User: How does this 63-residue minibinder sit on its target, a Cyanovirin-N domain-containing protein from Sordariales?

Target: MQLLTISRWVAAVPALATAVTAYGNFSHTCQDIELVKTDVRATCLDETAAILYTNELDLNLCVGLDQTTAQLKWELLGKFSLYCVNCALAWIPAPLLTCSCAPLAGGNANNATLNLDDGVGNSNGTLTCRTGQGFPVSKPKRST

Starting binder: MRPSPREVYDEIYDDLTEGERELFEEFLRGYESIGPTTPYERYDYELAEDYLYRMYRHVEARR

Structure prediction before any mutation:
């Protein structure tokens, strides 16, 4: 049971659910979100909302495939791209990673999805997940 | 032949922000806890090496 009180960390306050990890909701402060091979690329506001950082985070660091269900999942060093092809982002209503995936043991490919807002966050302009951070792909720009 | 992820971390530790250290330690915990689960052990090393290379370059660019 989690106590629903106001605190510095993400508690069950009206703004955000307390069950969400600290690595979430990047789409709230990032724009131009796209998938580049195995990286999510986005342009994200820093803590002051004055600077935009465009960076790429390799989702192989934190996304894998459940070998039983053939569904995408958050997994340390998950290496999802070993199992999945034809990946894309859909926007319903959050950035949804969608791929055609098959377990290592083989079998029919399955359409798998993962809501990236459940595990990708923005830390002062840098994309983050549990086991990784993004890296800049261009000069930072002033937010205007 | 290349330094381990922990050896690289020890080398760059003082140049990382507190937030970067926390994320890198989660990465190391994940890397060090994953044993061979598939024939893809080599890919775990390659993924880690690429991430370490990117981090190292990121730190160097800030100096």
């Amino acid at each position: 049971m989690q106590l629903l009180t106001i605190s510095r960390w993400v508690a069950a306050v009206p703004a955000l659910a307390t069950a969400v990890t600290a690595y979430g909701n990047f789409s709230h402060t990032c724009q131009d979100i796209e998938l580049v091979k195995t990286d999510v690329r986005a342009t994200c506001l820093d803590e002051t909302a004055a600077i935009l950082y465009t960076n790429e985070l390799d989702l192989n660091l934190c996304v894998g495939l459940d070998q039983t269900t053939a569904q995408l999942k958050w997994e340390l060093l998950g290496k999802f791209s070993l199992y999945c092809v034809n990946c894309a982002l859909a926007w319903i209503p959050a950035p949804l990673l969608t791929c055609s995936c098959a377990p290592l043991a083989g079998g029919n490919a399955n359409n798998a999805t993962l809501n990236l807002d459940d595990g990708v966050g923005n830390s002062n302009g840098t994309l983050t997940c549990r086991t990784g951070q993004g890296f800049p792909v261009s000069k930072p720009k002033r937010s205007t | 032949m290349r330094p381990s992820p922990r050896e690289v971390y020890d080398e760059i530790y003082d140049d990382l922000t507190e937030g970067e250290r926390e994320l890198f330690e989660e990465f190391l915990r994940g890397y060090e806890s994953i044993g061979p689960t598939t024939p893809y052990e080599r890919y775990d090393y390659e993924l880690a090496e690429d991430y370490l290379y990117r981090m190292y370059r990121h730190v160097e660019a800030r100096r």

Model: Mostly through helix 3. Binder Y40 and Y43 lie against target L82, D44 pairs with target K79, and L47 rests on target N60, L61 and L77. Further along, Y51, R54, M55 and H58 gather around target F135. From helix 2, L23, E26 and F27 meet target T128, R130 and L77, respectively. All structures and binding changes here come from computational predictions, not measurements.

User: So if I introduce Y51H/H58R into the binder, does binding go down?

Model: Yes, predicted binding drops sharply. Y51 lies against target L61 and F135 and hydrogen-bonds to the Q133 backbone, while H58 touches target F135 and P136. The candidate cannot be placed reliably, and neither substitution can be blamed alone.

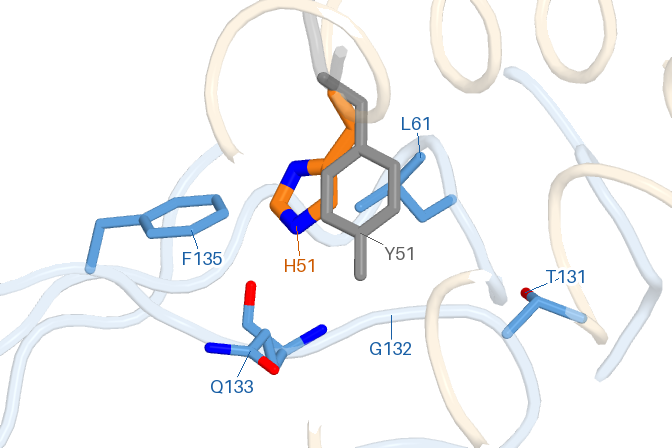
Y51H beside target L61, Q133 and F135, with the old side chain gray, the new one orange and target residues blue. Throughout, dashed lines are the polar contacts of just the one model drawn; the text follows the consensus of the predictions, so the two can differ.

User: What is the expected outcome of Y40R?

Model: Probably much weaker binding. The tyrosine covers target L82, Y83 and L104, and with arginine no dependable pose emerges. A positive charge may sit poorly here, near target K79.

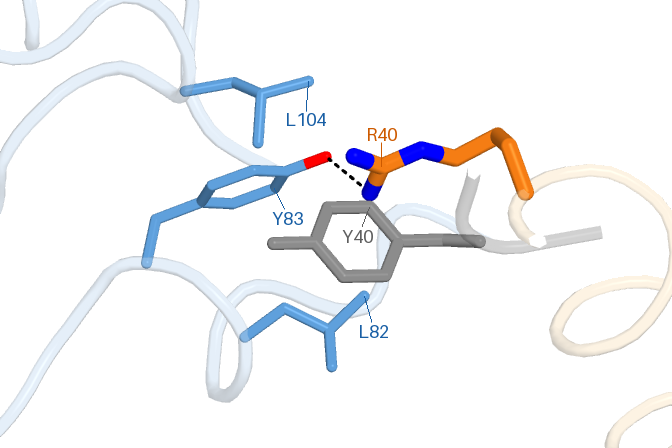
Y40R with target L82, Y83 and L104.

User: Does L47W/Y51F bind more tightly than the template, our best design so far?

Model: No, it is predicted to be far weaker, with no clear placement. Tryptophan may crowd the leucine's site at target L61 and L77, while phenylalanine removes the hydroxyl at position 51, possibly costing the bond to target Q133.

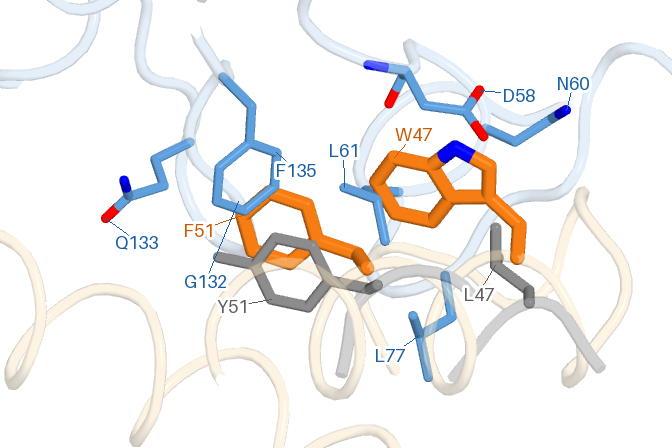
L47W/Y51F among target L61, L77, Q133 and F135.

User: Does Y40D/Y43E/Y51H strengthen binding?

Model: Yes, modelled binding improves, and this becomes the template. Positions 40 and 43 leave target L82: D40 grazes target K79, and E43 forms a salt bridge with it. H51 keeps target L61 and F135 but loses Q133.

The binder also repositions. L23, E26 and F27 lose their original contacts, while D15, T17 and E20 reach target Q133, R130 and T131, respectively. Acids near the lysine plausibly help, though no substitution is isolated.

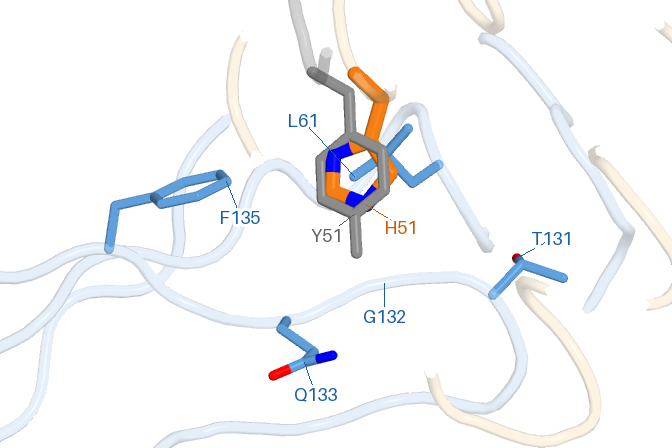
Y51H with target L61, Q133 and F135.

User: In which direction does L47G push binding?

Model: Steeply downward, by prediction. The leucine nestles among target N60, L61, L77 and K79. Glycine leaves no trustworthy pose, probably because it empties that site and loosens helix 3.

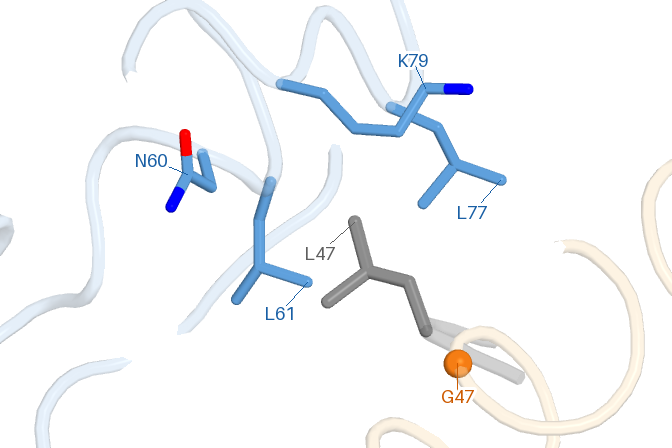
L47G amid target N60, L61, L77 and K79.

User: If L16T were made, would binding suffer?

Model: Yes, it is expected to suffer badly, with no settled placement. This loop leucine only brushes target Q133, so its contacts don't explain the loss.

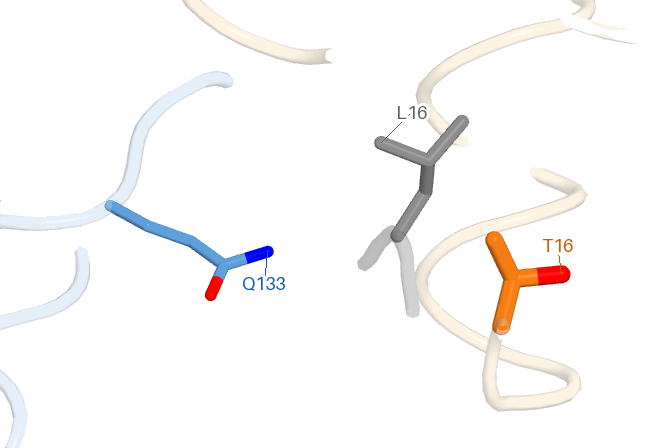
L16T beside target Q133.

User: If I introduce T17W/H51S, does binding go down?

Model: Yes, predicted binding falls a long way, and the pose is uncertain. Loop residue T17 hydrogen-bonds to the target R130 backbone, which bulky tryptophan probably cannot mimic. Serine may also be too small to replace H51 against target L61 and F135.

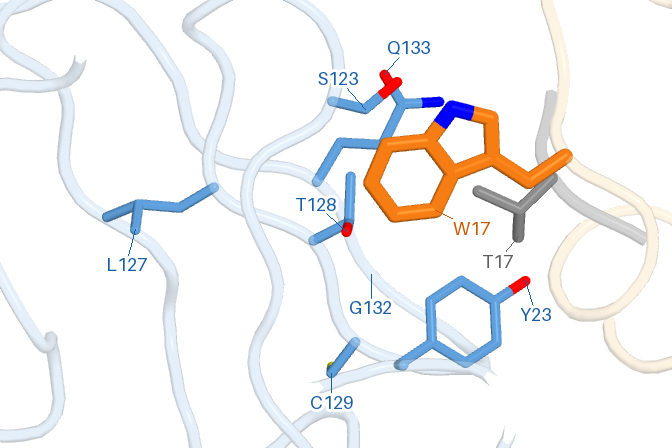
T17W near target Y23, C129 and Q133.

User: What should I expect from H58R?

Model: Probably improved binding, so it joins the template. Arginine gives up the histidine's contact with target P136, keeps F135, and hydrogen-bonds to Q133 and the G134 backbone. Its reach and donor groups seem to suit this strand. Both substitutions from the first candidate are now present, so their effect evidently depends on the surrounding design.

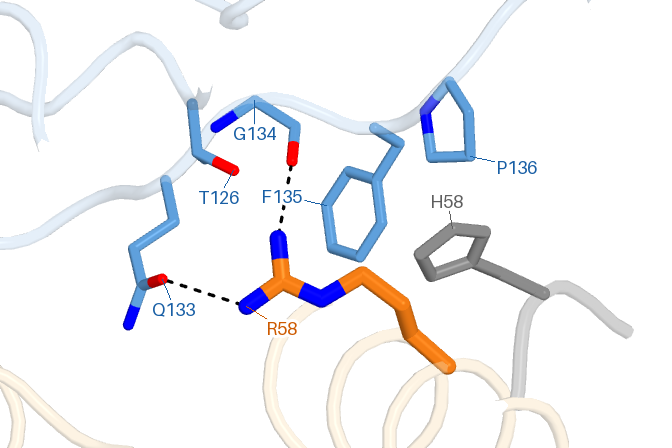
H58R alongside target Q133, G134, F135 and P136.

User: Does the E20A candidate bind more tightly than the template?

Model: No, computed binding is much weaker. In helix 2, E20 lies along target T131 through Q133, hydrogen-bonds to Q133 and bonds backbone to backbone with R130. Alanine only touches Q133. The binder shifts, and T17 and E22 lose their bonds to target R130. New links from T17 to target Q133 and from R54 to target D39 apparently cannot compensate.

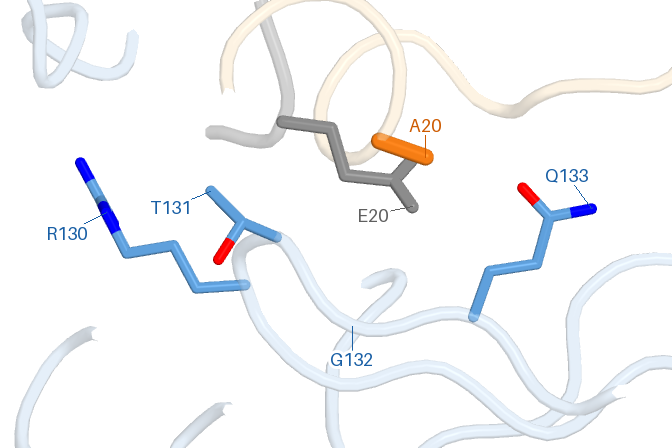
E20A against target R130 through Q133.

User: Does D15I/E20K strengthen binding?

Model: No, it is predicted to weaken greatly, leaving no reliable pose. D15, in helix 1, bonds to target Q133 through its own backbone, which isoleucine could in principle preserve. Reversing the charge of E20 near target R130 is the likelier cause, though untested alone.

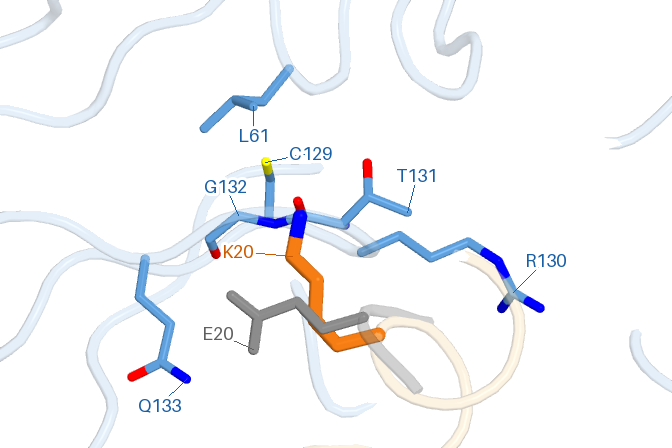
E20K near target R130, T131 and Q133.

User: Which way does E26L/R54Q push binding?

Model: Far downward in the prediction, with the placement unresolved. E26 only skims target R8, and R54 leans on target F135. Shorter glutamine may cover that ring poorly, but either substitution could be responsible.

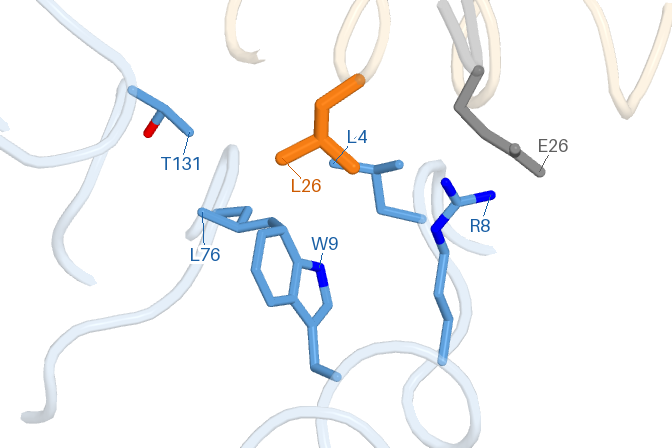
E26L near target R8, W9 and L76.

User: Would binding suffer with F27I/R54L?

Model: Yes, modelled binding suffers heavily, and no clear pose remains. F27 has no consistent target contact in the template, whereas R54 meets target F135. Both candidates replacing R54 fare badly, suggesting that the arginine matters without proving it.

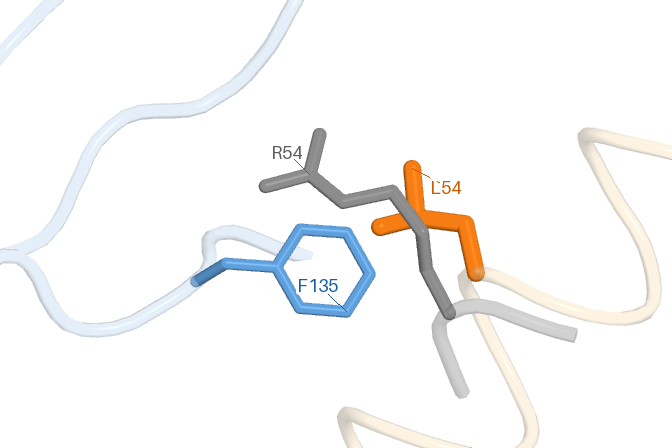
R54L beside target F135.

User: So if I introduce E20N, does binding go down?

Model: Yes, predicted binding plunges, and the binder has no dependable placement. Asparagine is polar but shorter and neutral, so it probably cannot reproduce the glutamate's fit along target R130 through Q133.

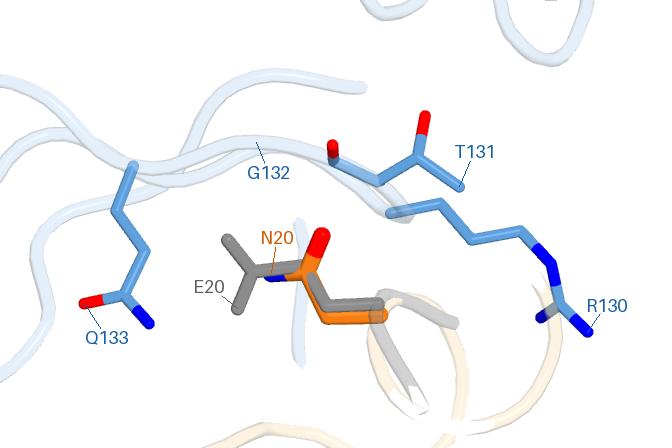
E20N with target R130 through Q133.

User: What is the expected outcome of L23M/E43K?

Model: Probably stronger binding, and both substitutions enter the template. In helix 2, M23 keeps the leucine's contacts with target L77 and T131 and adds L76. K43 trades the salt bridge for packing against target K79 and L82. Elsewhere, A48 gains target L77, while T17 leaves target Q133 and L47 leaves target K79. Broader nonpolar contact may outweigh the lost charge pair, but the credit cannot be divided.

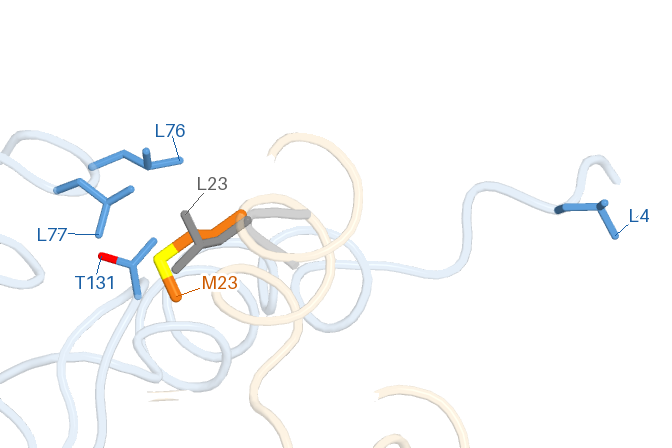
L23M among target L76, L77 and T131.

User: Does T37R/L47F bind more tightly than that template?

Model: No, it is predicted to be far weaker. Loop position 37 makes no lasting target contact with either side chain. The binder moves, and F47 touches target N60 and K79, abandoning the leucine's hold on L61 and L77.

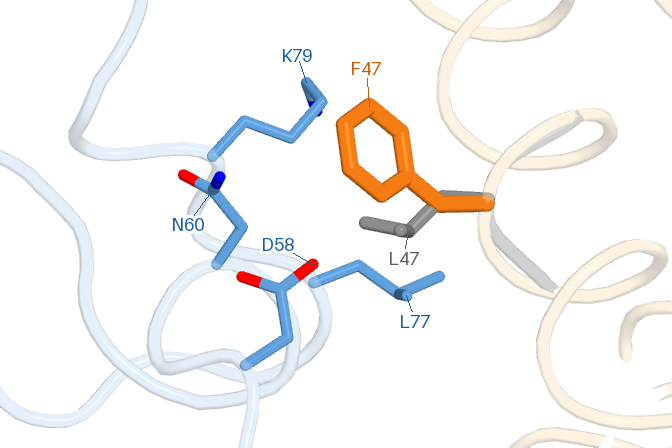
L47F near target N60, L77 and K79.

User: Does T17I/L47F strengthen binding?

Model: No, computed binding gets much weaker. I17 touches target Q133 but has no hydroxyl to bond with the R130 backbone, and F47 again loses target L61 and L77.

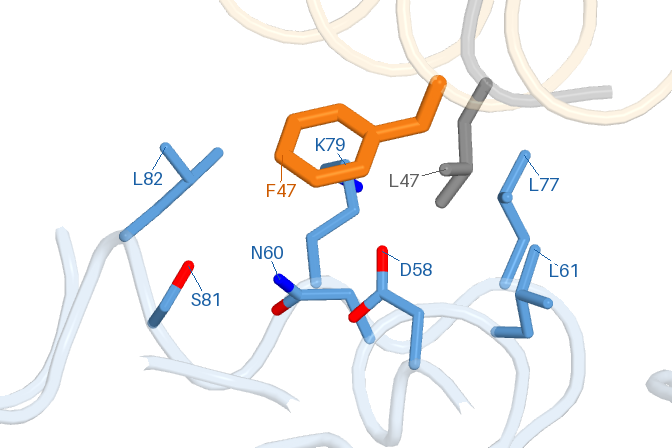
L47F with target N60, L61, L77 and K79.

User: In which direction does L47F alone push binding?

Model: Downward in the prediction, though less severely. The ring exchanges target L61 and L77 for K79, suggesting that branched leucine fits better. The milder loss implies that T37R and T17I each add harm alongside it.

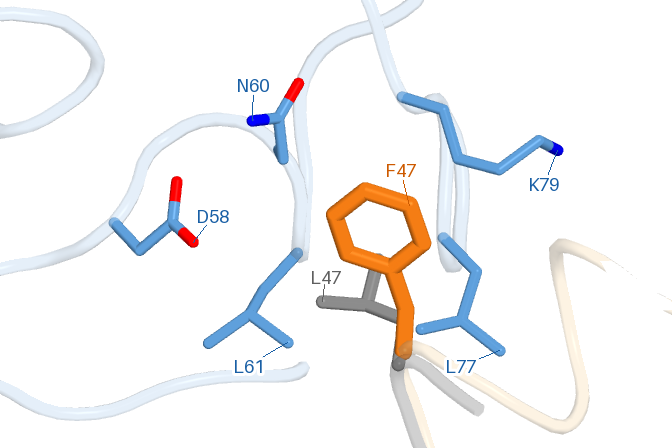
L47F among target D58, N60, L61, L77 and K79.

User: If T17I/K43E/L47F were made, would binding suffer?

Model: Yes, a large loss is expected. This time F47 retains the leucine's partners, and F27 gains target L77. However, I17 loses the bond to target R130, E43 only grazes target K79, D40 loses its salt bridge to that lysine, and D44 and A48 leave target L77. These scattered losses may add up.

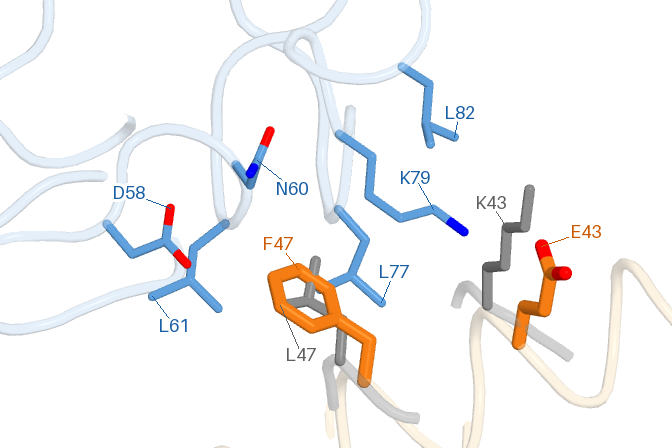
K43E/L47F beside target L61, L77, K79 and L82.

User: If I introduce T17S/E20D, does binding go down?

Model: Yes, predicted binding drops steeply, with no credible pose. The hydroxyl and the acid survive, but both side chains shrink. The target stretch from R130 to Q133 seems to demand shape and reach as well as chemistry.

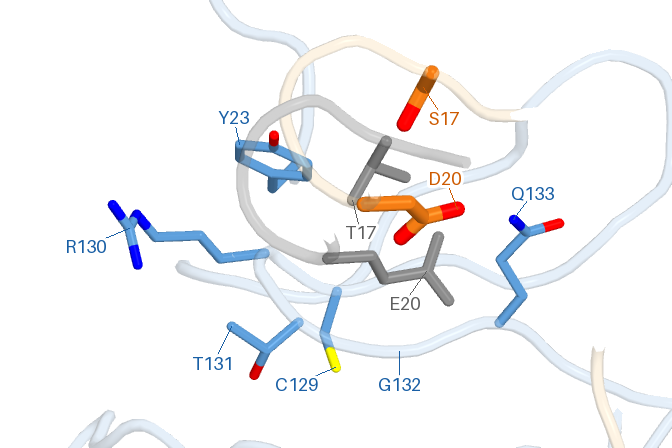
T17S/E20D near target Y23, R130, T131 and Q133.

User: Which design comes out best overall?

Model: The one carrying L23M/Y40D/Y43K/Y51H/H58R. It is predicted to bind far better than the start, with a confidently modelled interface.

Final binder: MRPSPREVYDEIYDDLTEGEREMFEEFLRGYESIGPTTPDERKDYELAEDHLYRMYRRVEARR

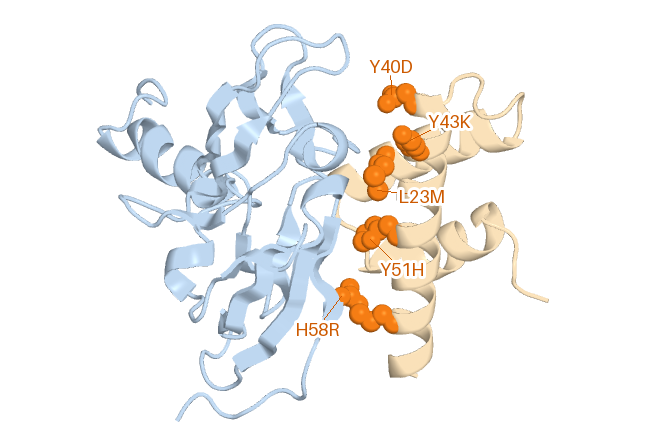
The whole final complex, with the target pale blue, the binder pale orange and side chains that differ from the start as orange spheres.

User: What does this target want from a binder?

Model: The predictions favor a nonpolar center, with leucine at binder position 47 against target L61 and L77, and M23 and A48 also on L77. They favor acids at 40 and 44 paired with target K79, and the long chain of K43 beside target L82, although positions 23, 40 and 43 improve only in combinations. Around target F135, they favor H51, R54, M55 and an arginine at 58 that hydrogen-bonds to the strand. Along target R130 through Q133, they favor threonine at 17 and glutamate at 20, supported by the D15 backbone and the E22 salt bridge.

They argue against shortening E20 or reversing its charge, putting glycine or an aromatic ring at 47, arginine at 40 or threonine at 16. Replacing T17 or R54 also looks risky, though that evidence comes only from combined substitutions.